Q: A tyrosine sits in a loop near the tail of the target, a DUF370 domain-containing protein from Mitsuokella, and a 94-residue minibinder is modelled against it.

The target sequence is: MFLHLGNDVSVRTRDIIAIYDYVGFFVKENQDNMRYFARCKAEGKVWRTTASMDLVKSIVITADRVYLSGISTMTLKDRTRAIYDMDIGVSNDKK

The starting binder, our first parent sequence, is: SPLFSKELVRAMIAFLRARKAGDTAAAKEAGKEVKRLVAESAKGLPGLIVKTIRYGALDPDDKSDLIQLELVNPKTGQNVYVFPTLEQLEAMLQ

This is the structural model for those sequences.
Amino acid sequence: MFLHLGNDVSVRTRDIIAIYDYVGFFVKENQDNMRYFARCKAEGKVWRTTASMDLVKSIVITADRVYLSGISTMTLKDRTRAIYDMDIGVSNDKK
Amino acid sequence: SPLFSKELVRAMIAFLRARKAGDTAAAKEAGKEVKRLVAESAKGLPGLIVKTIRYGALDPDDKSDLIQLELVNPKTGQNVYVFPTLEQLEAMLQ
């Protein structure tokens, strides 16, 4: 199954490791994220699907690339169609 | 830096392997370790807390064993979704 990230860019859902809210990723208190992103950019692994950075809403991390998408984290998560079998024994929320 | 310390990756692998083996006690202990280590790793993130930790499949047609973490910043409402498969976790230790 493929997840569309915008601008005809798609990734296999199995290849997705994490989806971050873009604004929360780059806050000043989160220097490790900034260093990681800078390293990925220097290695040519960052792929922006939007016309400009101010349109970016989410960061989709895979083993091979980091994608910048104009689609919200909640919309992308809902589109993965993930199925949850059980909570691990420390969760207290089923939502 | 990604959420995944080596210690967290090992705990997630231990959970998924214990589930496959039917070892409920080991899975419970590994799940506690996952929660603890996620909270420690989140210190480099802007106030994220663990909302849910679930075992399941990413896609009904792709019945892979995976852990899904949902973390939320309770002050901002921002979300992080993390759902590595056992195969991806094993590759992270290579």
């Amino acid at each position: 199954m493929f997840l569309h990230l915008g601008n005809d860019v798609s990734v296999r859902t199995r290849d997705i490791i994490a989806i971050y809210d873009y604004v929360g990723f780059f806050v000043k208190e989160n220097q490790d994220n900034m260093r990681y992103f800078a390293r990925c950019k220097a290695e040519g692994k960052v792929w922006r699907t939007t016309a400009s950075m101010d349109l970016v809403k989410s960061i989709v991390i895979t083993a091979d690339r980091v994608y910048l998408s104009g689609i919200s984290t909640m919309t992308l998560k809902d589109r993965t169609r993930a199925i949850y079998d059980m909570d691990i024994g420390v969760s207290n929320d089923k939502k | 830096s990604p959420l995944f310390s080596k210690e967290l990756v090992r705990a997630m692998i231990a959970f998924l392997r214990a589930r496959k083996a039917g070892d409920t006690a080991a899975a419970k202990e590994a799940g506690k370790e996952v929660k603890r280590l996620v909270a420690e790793s989140a210190k480099g993130l802007p106030g994220l807390i663990v909302k849910t930790i679930r075992y399941g499949a990413l896609d009904p047609d792709d019945k892979s064993d995976l852990i899904q973490l949902e973390l939320v910043n309770p002050k901002t409402g921002q979300n992080v979704y993390v759902f590595p498969t056992l195969e991806q976790l094993e590759a992270m230790l290579q």

What kind of evidence do we have?

A: Every structure and outcome here is predicted by a model, not measured.

Q: The binder's Tyr81, in strand 3, pairs its backbone with target Ile19 and rests against Thr73 and Lys77. Is my colleague right that Tyr81Phe binds more poorly than the parent sequence?

A: No, predicted binding is comparable, and the parent stays. Phenylalanine keeps those contacts and adds target Met74, so the hydroxyl seems dispensable.

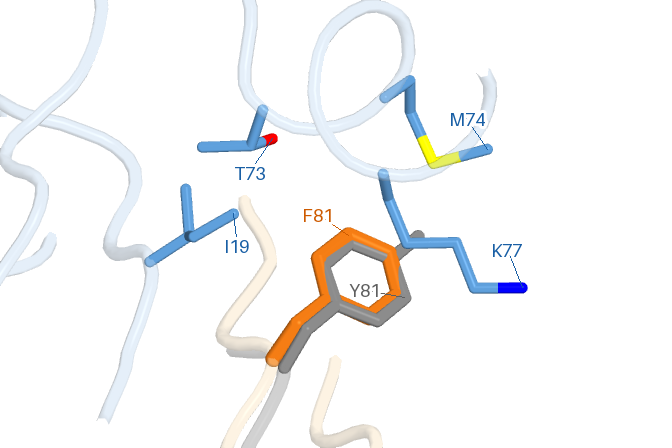
Tyr81Phe beside target Ile19, Thr73, Met74 and Lys77, with the old side chain gray, the new orange and the target blue. The close-ups each come from a single predicted structure, whose polar contacts are dashed; some don't hold up in repeat predictions, and the text doesn't count them.

Q: Ile53Lys + Tyr81Lys replaces that tyrosine and a strand 1 isoleucine that packs and backbone-pairs with target Ile88. For deciding what to keep, should this mutant bind worse?

A: Yes, far worse in the prediction, with no reliable placement. Both mutations put charge into packing positions, but their effects cannot be separated.

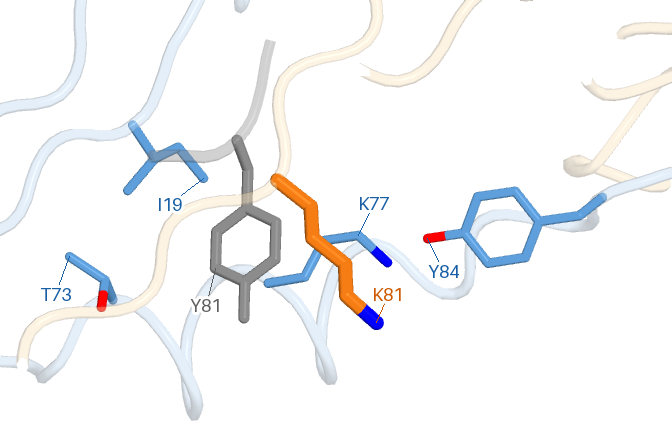
Tyr81Lys laid onto the earlier pose, with target Ile19, Thr73, Lys77 and Tyr84.

Q: Is Ile53Asn, changing only that partner of target Ile88, a poorer binder?

A: Yes, it is predicted to be poorer, and its pose is uncertain. A polar amide probably suits the greasy Ile88 less well.

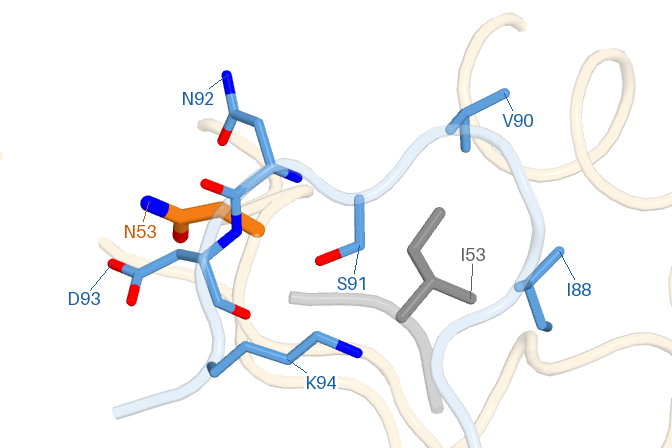
Ile53Asn laid onto the earlier pose, with target Ile88, Val90 and neighboring tail residues.

Q: Is Tyr81Asn, replacing the ring against target Thr73 and Lys77, an upgrade?

A: No, a predicted downgrade, without a trustworthy pose. Since phenylalanine is tolerated, the position probably needs a broad packing surface.

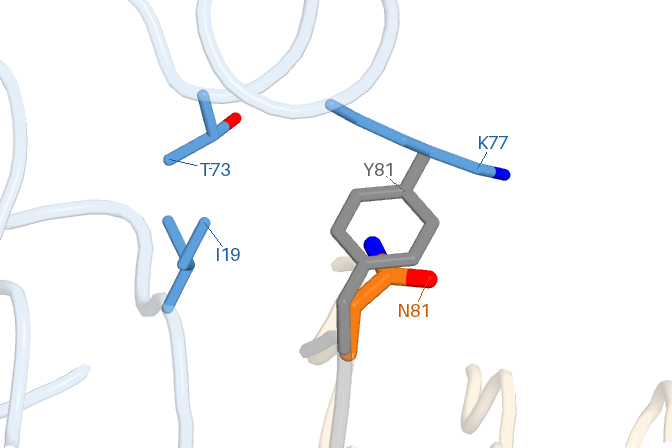
Tyr81Asn with target Ile19, Thr73 and Lys77.

Q: Binder Lys35, in helix 2, touches target Val90, while loop residue Leu58 touches Thr13 and backbone-pairs with Ala82. Does Lys35Arg + Leu58Arg weaken binding, as my colleague thinks?

A: No, computed binding is comparable, and neither mutation is kept. Arg35 meets target Gly89, while Arg58 lies against Thr13 and Arg14 and hydrogen-bonds to the Thr13 and Ile16 backbones. The new contacts may simply offset the old.

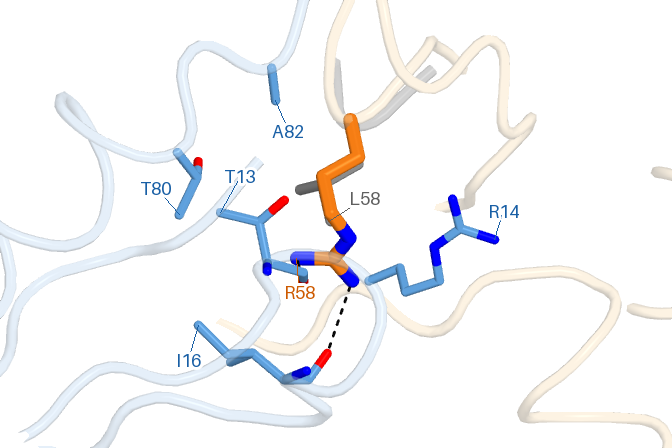
Leu58Arg with target Thr13, Arg14, Ile16, Thr80 and Ala82.

Q: The binder's Gln68, in strand 2, packs against and hydrogen-bonds to the tail tyrosine, target Tyr84. Should we expect Gln68Arg to bind worse?

A: Yes, it is predicted to bind worse and finds no dependable pose. A long, positive side chain may be unwelcome near target Lys77 and Arg81.

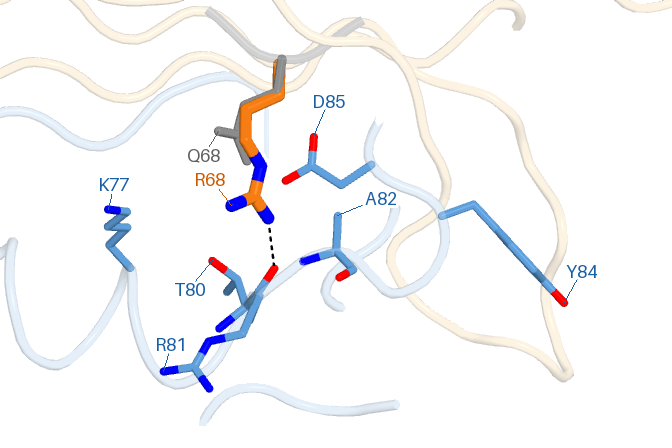
Gln68Arg with target Lys77, Thr80, Arg81, Ala82, Tyr84 and Asp85.

Q: Ser41Asn + Gln68His changes that same partner of target Tyr84, plus a loop serine with no lasting target contact. Is this mutant a poorer binder?

A: No, it is predicted to be far better and becomes the parent sequence. His68 keeps both interactions with Tyr84 and adds packing against target Lys77, while Asn41 stays uninvolved. Binder Leu3 gains target Tyr36 and Ile61, and binder Arg19 forms a salt bridge with Asp85, though binder Ile53 and Ile67 leave Ile88. A compact, mostly neutral ring plausibly suits this spot, but neither mutation can be credited alone.

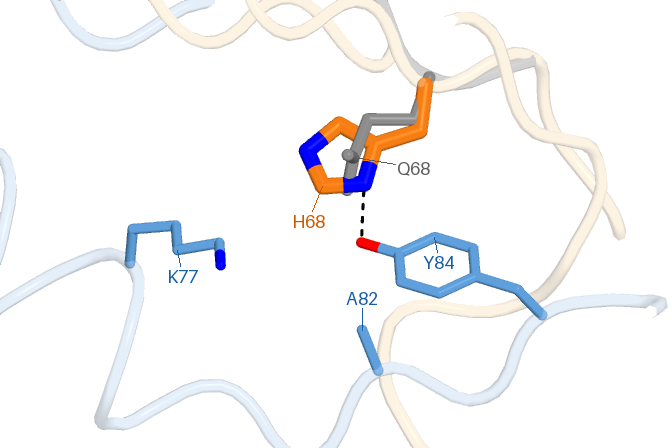
Gln68His with target Lys77, Ala82 and Tyr84.

Q: Binder Pro84, in the loop after strand 3, only grazes target Ile17. Is Pro84Asp an upgrade?

A: No, a large predicted downgrade. Aspartate also just brushes Ile17, so local contacts explain little. Binder Leu3 loses target Tyr36 and Ile61, while binder Ile53 returns to Ile88, suggesting that proline helps hold the binder's shape.

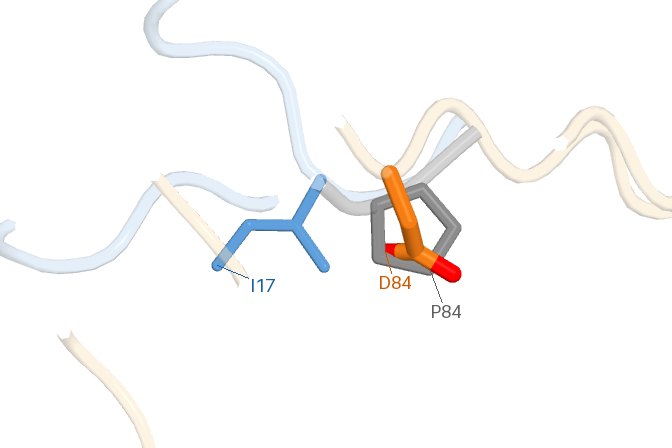
Pro84Asp with target Ile17.

Q: Binder His68 contacts target Lys77 and Tyr84. Is my colleague right to expect weaker binding from His68Lys?

A: Yes, the prediction is far weaker, with no settled pose. As with arginine, a positive charge beside Lys77 is a likely cause.

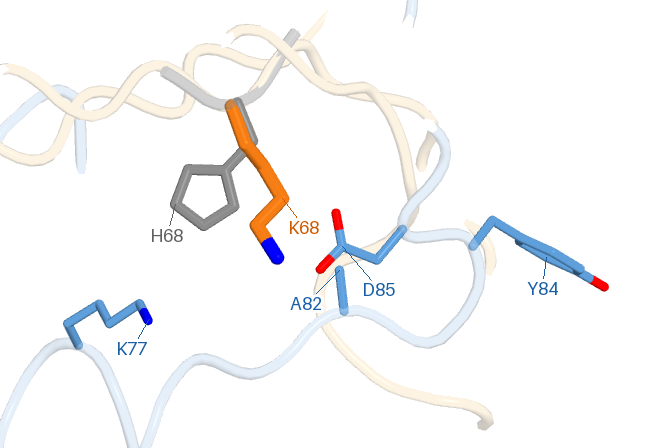
His68Lys with target Lys77, Ala82, Tyr84 and Asp85.

Q: Binder Asn79, in strand 3, hydrogen-bonds through its backbone to target Asp21. In choosing what to keep, should we expect Asn79Lys to bind worse?

A: No, it is predicted to bind better and becomes the parent sequence. Lys79 preserves those bonds and reaches target Met74, though binder Arg19 loses its salt bridge. The longer chain may pack better, and its charge may suit Asp21, although no salt bridge appears there.

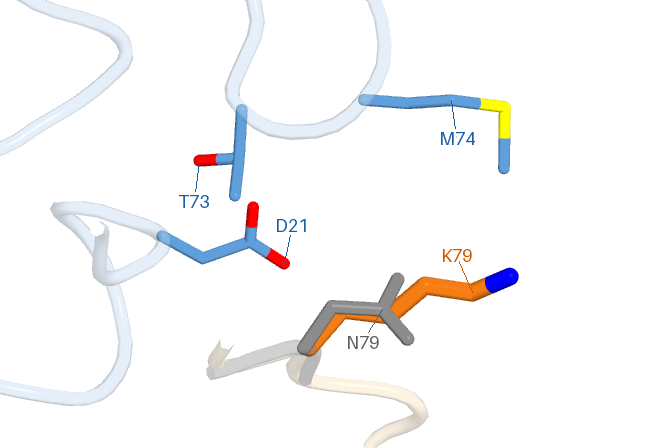
Asn79Lys with target Asp21, Thr73 and Met74.

Q: In this parent, the binder's Leu58 rests on target Arg14. Is Leu58Pro a poorer binder?

A: No, a better one by prediction, and it is carried forward. Proline still touches Arg14, which gains a hydrogen bond from binder Ser64 and a salt bridge from binder Glu87. Binder Asp59 also meets target Met1. Proline may stiffen the loop in a helpful shape.

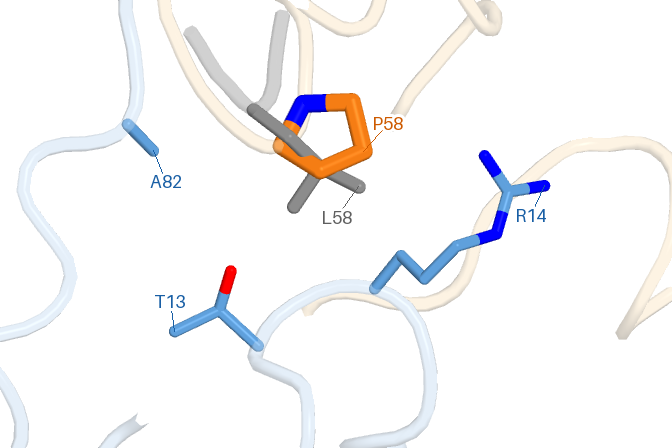
Leu58Pro with target Thr13, Arg14 and Ala82.

Q: Binder Pro46, in the loop before strand 1, lies against target Val27 and Asn30. Is Pro46Gln an upgrade?

A: No, a computed downgrade. Glutamine trades that packing for a hydrogen bond to the target's Glu29 backbone, and binder Leu45 loses target Tyr20. The loop probably benefits from proline's rigidity and nonpolar ring.

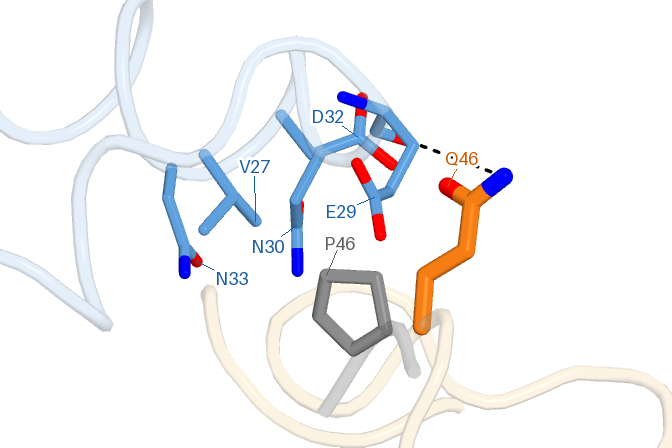
Pro46Gln with target Val27, Glu29, Asn30, Asp32 and Asn33.

Q: Binder Ala27, in helix 2, scarcely reaches target Ile88. Does Ala27Leu bind more poorly, as my colleague suspects?

A: No, predicted binding is comparable, so the parent stands. Leucine finds no consistent partner, so its bulk apparently goes unused.

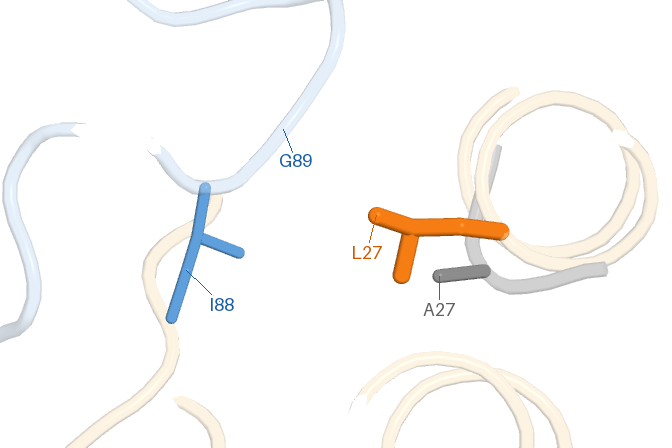
Ala27Leu with target Ile88 and Gly89.

Q: Binder Lys51, in strand 1, has no regular target contact. Should Lys51Ile bind worse?

A: No, it is expected to bind about the same and is not adopted. Isoleucine has no regular contact either, suggesting a position outside the interface.

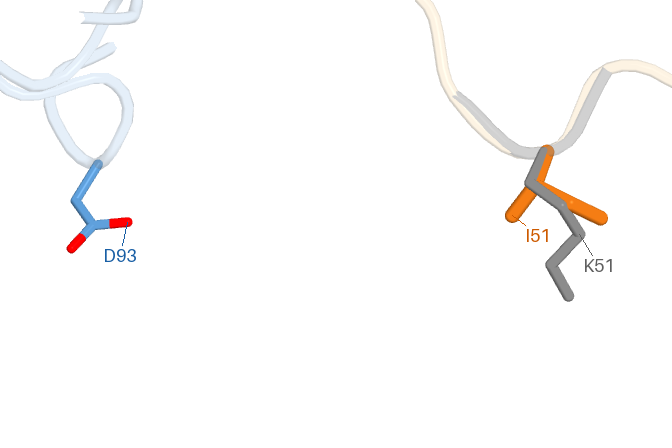
Lys51Ile with target Asp93.

Q: The binder's loop residue Leu45 packs against target Tyr20. Is Leu45Val a poorer binder?

A: Yes, far poorer in the prediction. Valine makes no stable contact, binder Gly44 loses its hydrogen bonds to target Tyr20 and Asn33, and binder Lys43 leaves Asp32. The shorter, branched side chain probably cannot anchor the loop.

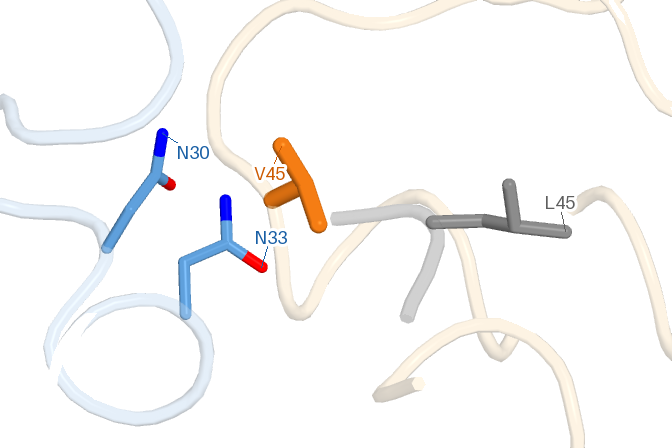
Leu45Val, with the old binder laid onto the new pose, beside target Asn30 and Asn33.

Q: Next door, binder Gly44 hydrogen-bonds through its backbone to target Tyr20 and Asn33. Is Gly44Asp an upgrade?

A: No, a predicted downgrade. Those bonds disappear, the aspartate sits near target Asp32, and binder Pro46 loses Val27. Charge repulsion and the loss of glycine's backbone freedom could both contribute.

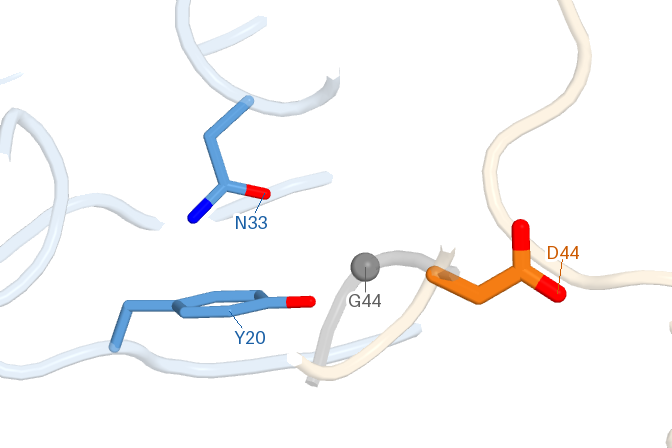
Gly44Asp with target Tyr20 and Asn33.

Q: Binder Phe15, in helix 1, leans on target Ile88. Is my colleague right that Phe15Leu binds more poorly?

A: No, computed binding is comparable, and the parent is retained. Leucine hardly reaches Ile88, so this contact seems to contribute little.

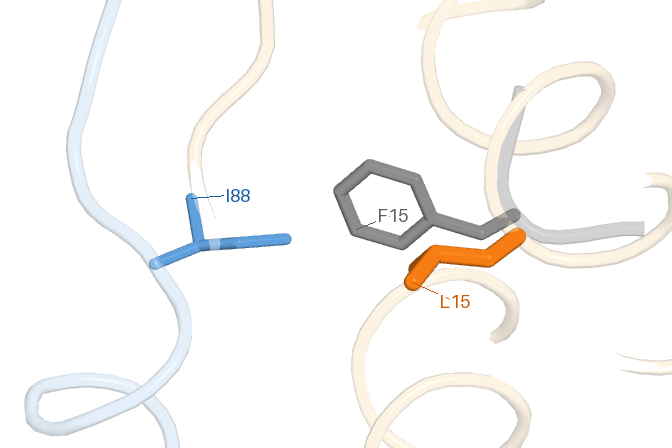
Phe15Leu with target Ile88.

Q: Which design comes out best overall?

A: The one carrying Ser41Asn + Leu58Pro + Gln68His + Asn79Lys. It is predicted to bind far better than the start, with a confidently modelled interface.

Its sequence is: SPLFSKELVRAMIAFLRARKAGDTAAAKEAGKEVKRLVAENAKGLPGLIVKTIRYGAPDPDDKSDLIHLELVNPKTGQKVYVFPTLEQLEAMLQ

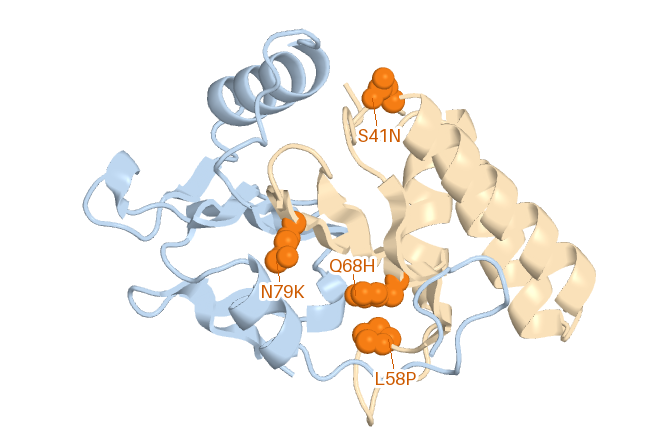
The final complex, with the target pale blue, the binder pale orange and the side chains changed from the start as orange spheres.

Q: What does this target want from a binder?

A: The predictions favor backbone pairing from binder positions 79, 81 and 83 to target Asp21, Ile19 and Ile17, and from 55 and 57 to Asp85 and Ile83. Along strand 3, they favor lysine at 79 and an aromatic ring at 81. Facing target Tyr84, binder position 68 does best as histidine, seen together with Asn41. Around target Arg14, they favor binder Pro58, with Asp62 and Glu87 supplying salt bridges. Near target Tyr20 and Val27, they favor keeping binder Gly44, Leu45 and Pro46.

On the binder, they argue against lysine or arginine at 68, aspartate at 44 or 84, valine at 45, glutamine at 46, and asparagine at 81 or, in the starting design, at 53. The hydrophobic swaps at 15, 27 and 51 bring no predicted gain.